Nanobody variants against archaeal ribosomal protein uL23

A tryptophan, the only one in the chain, sits in a helix near the N-terminus and marks this site on the archaeal large ribosomal subunit protein uL23. Around it lie nonpolar side chains, a strand edge and several acidic residues. Every structure and binding outcome described here is a computed prediction, not a measurement.

Target sequence: MEVDRAWEVIENPHMTEQAMDMIDQENKLVLMVDLEADKNQVQDAIETLFDVTVEKVNTNITSSAKKKAFVRLSPSDDAMDLATELGMM

Starting nanobody (VHH): QVQLQESGGGLVQAGGSLRLSCAASGFKFRLISMGWYRQAPGKEREFVAWIYRNGSTEYADSVKGRFTISRDNAKNTVYLQMNSLKPEDTAVYYCARPMVSLSLFSRYWGQGTQVTVSS

Predicted starting complex, target first:
Amino acid sequence: MEVDRAWEVIENPHMTEQAMDMIDQENKLVLMVDLEADKNQVQDAIETLFDVTVEKVNTNITSSAKKKAFVRLSPSDDAMDLATELGMM
Amino acid sequence: QVQLQESGGGLVQAGGSLRLSCAASGFKFRLISMGWYRQAPGKEREFVAWIYRNGSTEYADSVKGRFTISRDNAKNTVYLQMNSLKPEDTAVYYCARPMVSLSLFSRYWGQGTQVTVSS
């Protein structure tokens, strides 16, 4: 994916206690993404901007009409390390 | 503290070359993809080039074949080799990395280095 497009897909981290537990226990990031982005575009954007390998993406649409993505990284990447280096924590 | 320091800008005639450097500190340089953006007077900042940890690269169409991004993990430095420069390349060039700012995924910027290409 082009870097400029990837920046349009990825919006903000979602950092509840539950999301932080997913980082530690499931190697999973939770973030808000462009409503029009599908799972493949979310995967491509994450791999482009954060330089990681994505294993699986799940999405849902919230009651406020925003898209939440649950992004599990491959075992070769550490979601906690990534979150730290990005300044999420 | 994360810091990015650009250097190597200057005045050059059309057809000339410049090499920009971005010295990075305060983070694990090898773990972060990075890139270059530029901003011409009165215009928005635009993407120029991107480099991944494994050395693979992406370029804006306007610079493909003329610009080359590279990285040196031993020196914590990203480079932009600019060849066949045109007046349209005149801009402030910014080094960038991904970082959360103000609760958004964003780009952390250096202070920039001016490149001026005369005809």

Numbering runs sequentially along each chain and follows no antibody scheme. Of the binder's three loops, CDR1 meets target Glu85 and Leu49, CDR2 meets target Val3, Thr48, Asp51 and Asp77, and CDR3 spans target Trp7, the strand around Glu11 and the helix end at Leu86. Every replacement is made in the running best binder, initially the starting sequence.

The first design carries Tyr52Arg in CDR2, where the tyrosine rests against target Thr48 and Asp51. The replacement is predicted to enhance affinity for the target, and this becomes the running best. Arginine keeps both contacts and adds a hydrogen bond to the Thr48 backbone, while binder Trp50 and Glu58 gain contact with target Leu49 and Val3, respectively. A long, positive hydrogen-bond donor probably suits this helix end and its acidic neighbours.

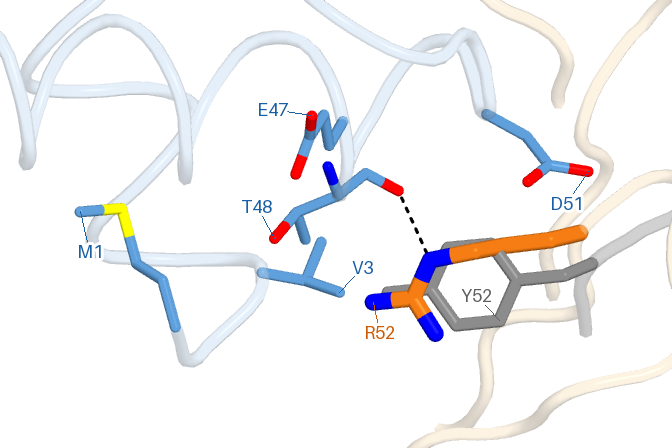
Tyr52Arg, with the old side chain in gray, the new one in orange and target residues including Thr48 and Asp51 in blue. In every panel, a dashed line is a polar contact in that particular model; the description keeps to bonds found in a majority of the models.

Phe105Asn changes a CDR3 residue that contacts target Ile10, Glu11, Asn12, Pro13, Leu31, Phe50 and Met88, and whose backbone hydrogen-bonds to that of Glu11. It makes predicted binding far weaker. No reliable pose emerges, but a small polar amide is plausibly a poor substitute for a ring in this largely nonpolar pocket.

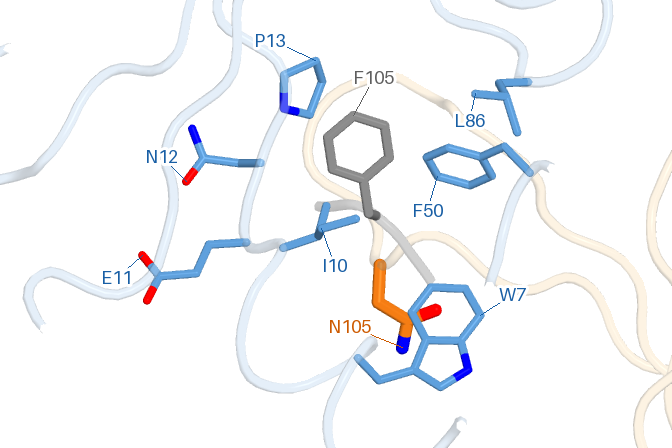
Phe105Asn laid onto the earlier pose, near target Ile10, Glu11 and Pro13.

Ser33Thr adds a methyl group in CDR1, where the serine of the running best only grazes target Thr48 through Asp51. The sequence containing it is predicted to bind more loosely. Threonine hydrogen-bonds to the target's Leu49 backbone, but binder Trp50 loses its packing against that leucine, suggesting that the branched side chain disturbs its neighbour.

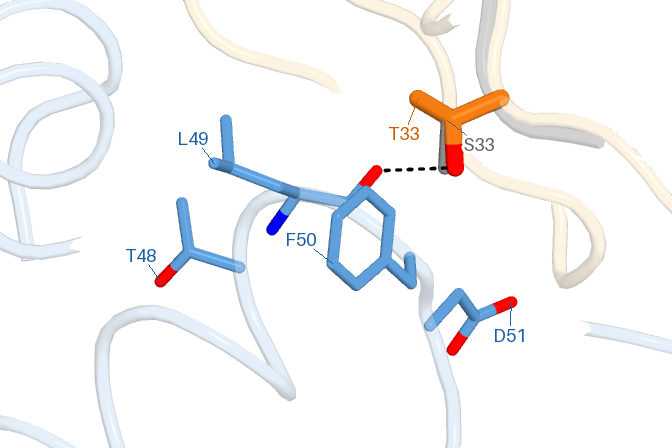
Ser33Thr beside target Thr48, Leu49, Phe50 and Asp51.

Arg107Leu alters a CDR3 residue lying against target Trp7. The replacement reduces predicted affinity. Leucine still touches the tryptophan, so the contacts alone do not explain the loss. One possibility is that arginine's charge is useful next to an aromatic ring on an acidic protein.

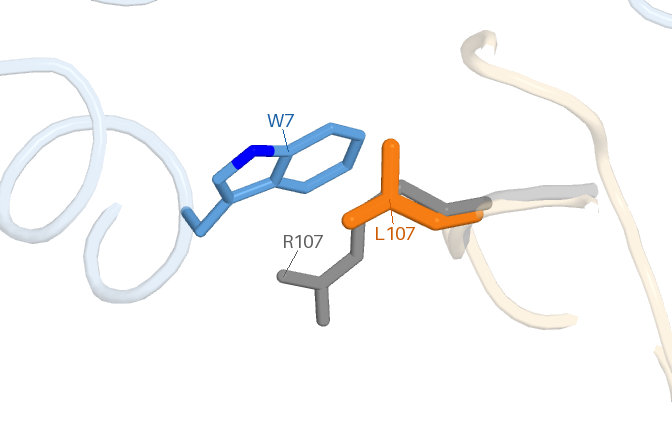
Arg107Leu beside target Trp7.

The next design combines Ser33Tyr, at the light contact near target Leu49, with Phe105Asp, in the pocket by target Ile10 and Pro13. Together they make computed binding far weaker, and the binder cannot be placed with confidence. Crowding at 33 and a buried charge at 105 are both plausible causes, which this pair cannot separate.

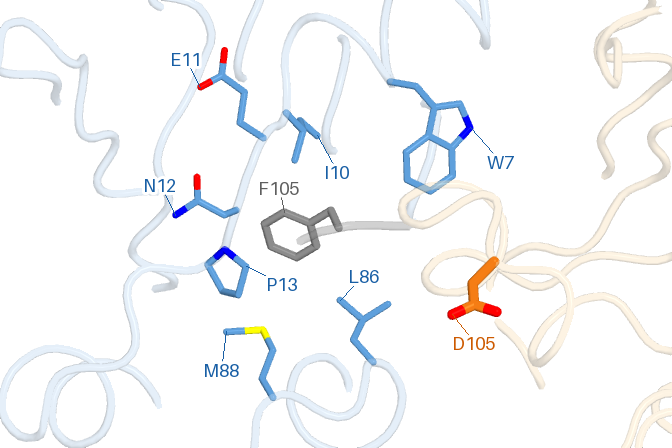
Phe105Asp laid onto the earlier pose, near target Ile10, Pro13 and Met88.

Trp50Gln replaces a CDR2 ring that lies against target Val3 and Leu49 and hydrogen-bonds to the Thr48 backbone. This sequence is expected to bind more loosely. Glutamine preserves the hydrogen bond but not the packing, and binder Arg52 loses its hold on target Thr48. The indole seems both to cover nonpolar surface and to support the nearby arginine.

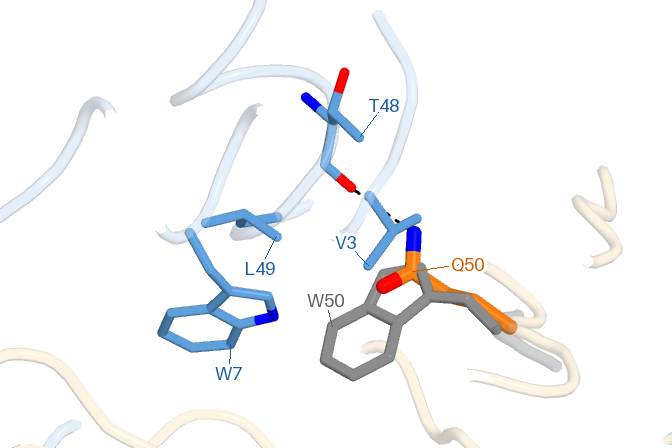
Trp50Gln with target Val3, Trp7, Thr48 and Leu49.

Met99Asp and Phe105Leu come together in CDR3, where the methionine just brushes target Leu86 and the phenylalanine fills the pocket beside the strand. The pair greatly reduces predicted affinity. Asp99 remains peripheral, while Leu105 hardly reaches target Glu11 and loses the backbone bond. CDR2's hydrogen bonds also rearrange. Withdrawal from the pocket probably matters, though this design alone cannot assign it to either replacement.

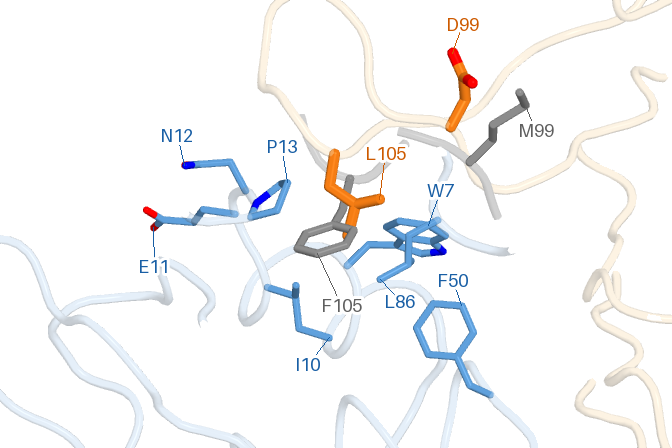
Phe105Leu and Met99Asp, with target residues including Glu11, Pro13 and Leu86.

Pro98Val is paired with Phe105Tyr, changing a CDR3 proline that sits against target Phe50 as well as the pocket residue. These replacements make modelled binding far weaker, with no dependable pose. Valine could loosen a loop shaped by proline, or the tyrosine hydroxyl could be hard to bury, and neither is tested alone here.

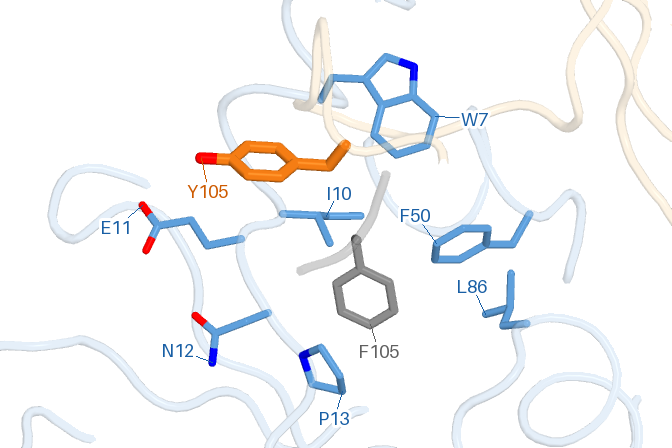
Phe105Tyr laid onto the earlier pose, near target Ile10, Pro13 and Phe50.

Phe105Arg puts a long, positive side chain where the ring contacts target Ile10, Pro13 and Leu31. The resulting sequence is predicted to bind far more loosely. Its placement is too uncertain to show contacts, but the target's overall acidity apparently does not make a charge welcome in this pocket.

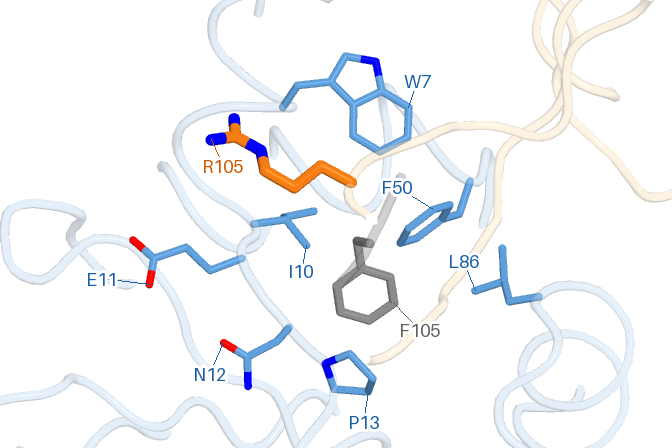
Phe105Arg laid onto the earlier pose, near target Ile10, Glu11 and Pro13.

Trp50Met puts a flexible, nonpolar chain in place of the indole that meets target Val3, Thr48 and Leu49. The replacement sharply reduces computed affinity and leaves no trustworthy pose. Unlike tryptophan and glutamine, methionine has no side-chain donor for the target's Thr48 backbone, which may be why it costs more than glutamine does.

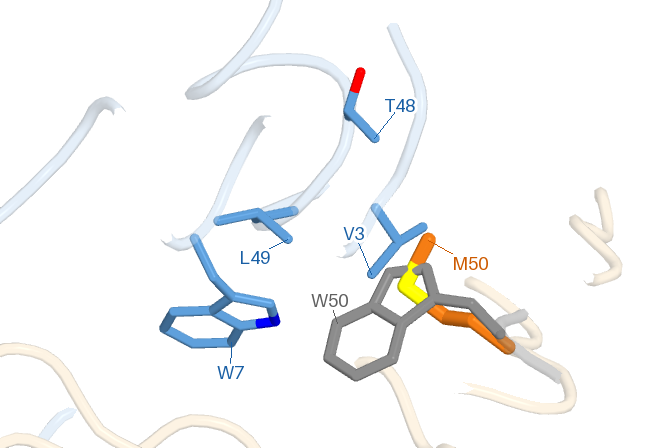
Trp50Met with target Val3, Trp7, Thr48 and Leu49.

Asn54Gly removes a CDR2 side chain that only skims target Asp51. It makes predicted binding stronger and joins Arg52 in the running best. The glycine backbone now hydrogen-bonds to Asp51, while binder Arg53 gives up its salt bridge and the bond from its own backbone to that aspartate. Glycine's conformational freedom probably lets the turn meet Asp51 more comfortably.

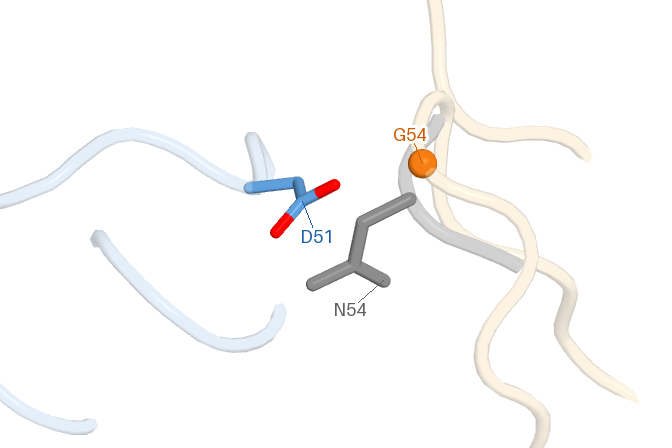
Asn54Gly beside target Asp51.

Arg53Leu changes the adjacent CDR2 residue, which lies against target Asp51, hydrogen-bonds to its backbone and forms a salt bridge with target Asp77. The sequence containing it is modelled as binding far more loosely. Leucine still touches Asp51, and its backbone takes over the bond from binder Gly54, but the arginine's polar links disappear. Losing them between two acidic loops is the likely cost.

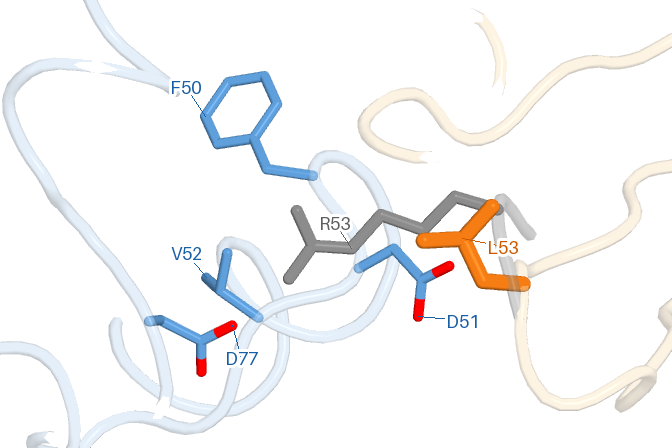
Arg53Leu with target Phe50, Asp51, Val52 and Asp77.

Val100Ile enlarges a CDR3 residue that touches target Pro13 and pairs backbone to backbone with target Leu86. The replacement is predicted to reduce affinity. Isoleucine keeps both interactions and also reaches target Met88, so the contacts do not account for the result. The space may simply fit valine better.

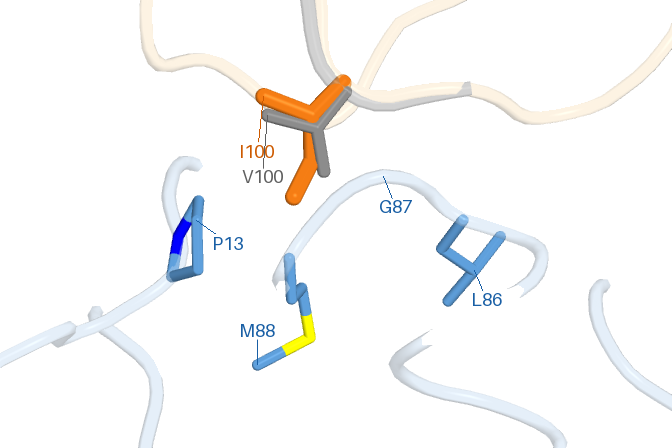
Val100Ile with target Pro13, Leu86, Gly87 and Met88.

Phe105Asn returns, now alongside Gly54, again replacing the ring beside the target's Glu11 strand. It makes predicted binding far weaker. Asn105 only grazes target Trp7 and the binder shifts, with its Ser33 bonding to target Glu85 in place of its Lys28. This suggests that the filled pocket helps position the whole nanobody.

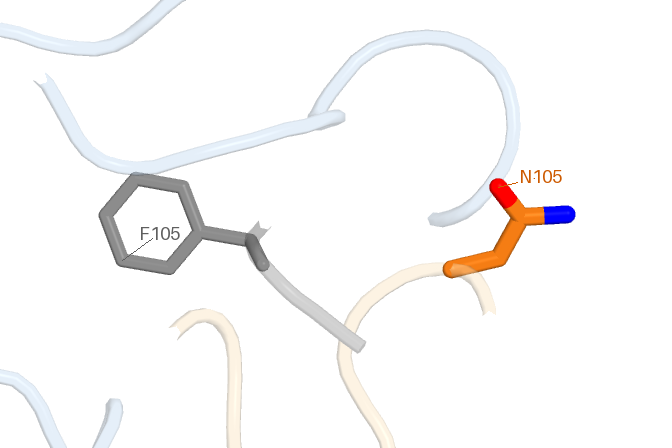
Phe105Asn with the old binder laid onto the new pose and no target residue close enough to draw.

Pro98Tyr introduces a large aromatic group where the proline now nestles against target Trp7 and Phe50. This sequence is expected to bind far more loosely, and no convincing pose is found. Tyrosine may be too bulky there, or CDR3 may depend on proline's constrained backbone.

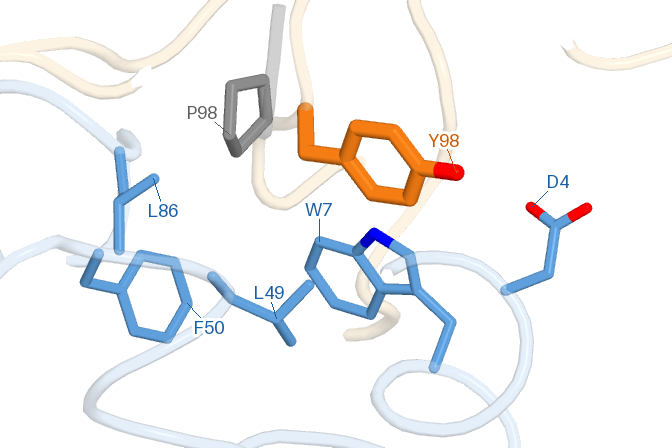
Pro98Tyr with target residues including Trp7, Leu49 and Phe50.

Val100Ile and Phe105Trp together enlarge the CDR3 residues that touch target Pro13. The pair greatly reduces modelled affinity. Both backbone bonds survive and Ile100 reaches target Met88, while Trp105 keeps most pocket contacts, loses Met88 and adds target Trp7 and Leu86. The loss exceeds that of Val100Ile alone, so tryptophan appears to add a penalty in this pairing, perhaps by overfilling the pocket.

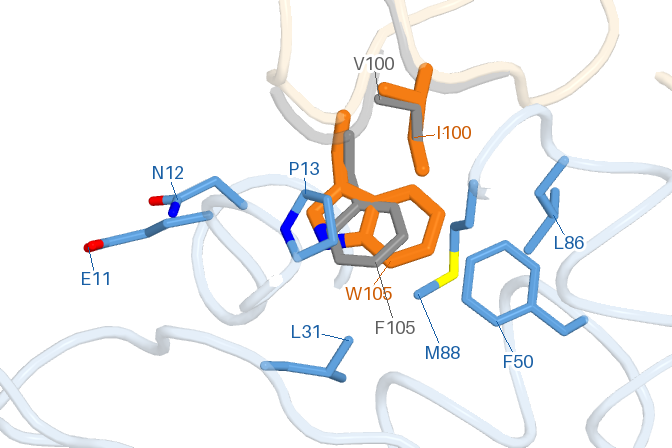
Phe105Trp and Val100Ile, with target residues including Pro13, Leu31, Leu86 and Met88.

Phe105Leu on its own exchanges the ring beside target Ile10 and Pro13 for a smaller aliphatic group. It leaves predicted binding about the same, and the running best keeps phenylalanine. Leucine packs against only target Ile10 and Phe50 but retains the backbone bond to Glu11, so a well-seated nonpolar residue seems sufficient. That points to Met99Asp, alone or in combination, as the source of the earlier pair's loss, although that design also lacks Gly54.

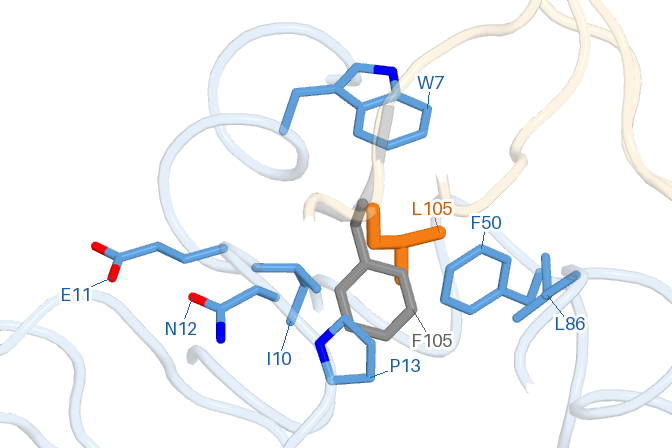
Phe105Leu with target residues including Ile10, Glu11 and Phe50.

Phe105Asp, also on its own, places a carboxylate where the ring meets target Ile10, Pro13 and Leu31. The sequence containing it is predicted to bind far more loosely. Aspartate finds no lasting contact and the pose shifts, separating binder Lys28 from target Glu85 and breaking the bond from binder Tyr37 to target Trp7. Burying a negative charge close to target Glu11 is probably too costly.

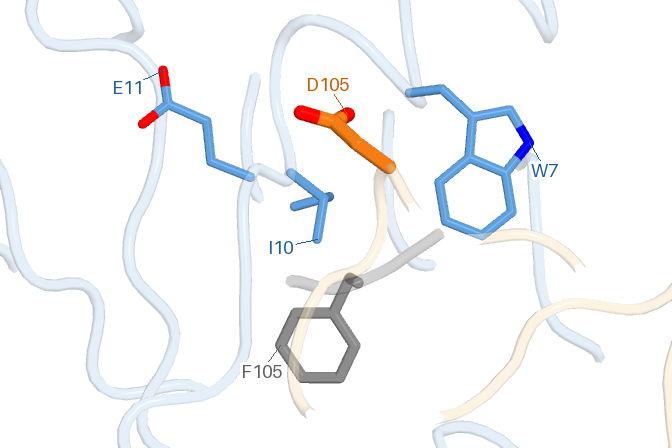
Phe105Asp with the old binder laid onto the new pose, showing target Trp7, Ile10 and Glu11.

Lys28Thr in CDR1 is combined with Glu58Asp in CDR2. The lysine lies against target Glu85 and bonds to it through its own backbone, while the glutamate touches target Glu2 and Val3 and bonds to the Val3 backbone. The pair enhances predicted affinity and is carried into the running best. Thr28 keeps the backbone bond and adds a side-chain bond to Glu85, and Asp58 retains only the packing against Val3. Binder Trp50 gains contact with target Trp7 and a bond to the Leu49 backbone, while binder Phe105 loses touch with target Phe50. The new hydroxyl bond or the reseated indole could explain the gain, but neither replacement can be credited separately.

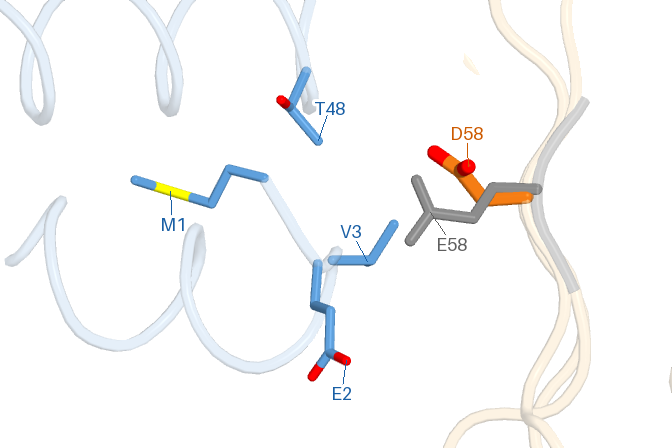
Glu58Asp with target Met1, Glu2, Val3 and Thr48.

This design, carrying Lys28Thr, Tyr52Arg, Asn54Gly and Glu58Asp, is the best overall. It is predicted to bind far better than the start, and its interface is modelled with confidence.

Final nanobody: QVQLQESGGGLVQAGGSLRLSCAASGFTFRLISMGWYRQAPGKEREFVAWIRRGGSTDYADSVKGRFTISRDNAKNTVYLQMNSLKPEDTAVYYCARPMVSLSLFSRYWGQGTQVTVSS

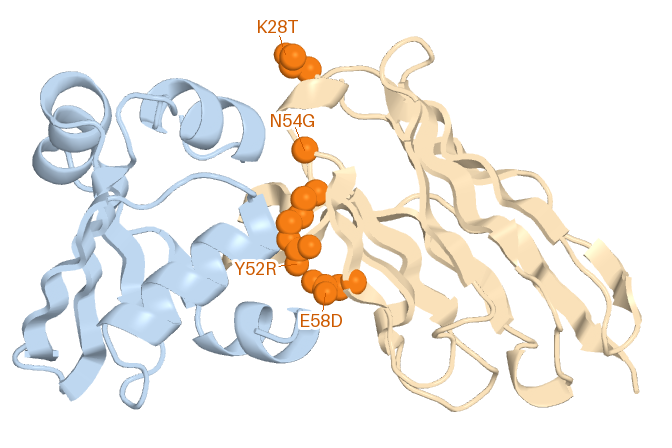
The whole final complex, with the target in pale blue, the binder in pale orange and side chains that differ from the start as orange spheres.

The predictions favor a binder whose CDR3 seats a nonpolar side chain of moderate size at 105, beside target Ile10, with its backbone bonded to target Glu11. Phenylalanine serves, and leucine does about as well when it is the only change. Around it they favor proline at 98 against target Phe50, valine at 100 against target Pro13 and arginine at 107 against target Trp7. Methionine is the safer choice at 99 despite its slight contact.

In CDR2 they favor side chains that both pack and donate hydrogen bonds: tryptophan at 50 and arginine at 52 for the backbone around target Thr48, and arginine at 53 for target Asp51 and Asp77. Glycine at 54 offers its backbone to target Asp51. Serine is preferred to threonine at binder position 33, and threonine at 28 and aspartate at 58 are supported as a pair.

The predictions argue against polar or charged residues at 105, against giving up the binder's Trp50, Arg53 or Arg107, and against extra bulk at 98 or 100. Larger rings at 105 are suspect too, though they appear only alongside other replacements. On this surface, touching more of the target does not by itself improve predicted binding.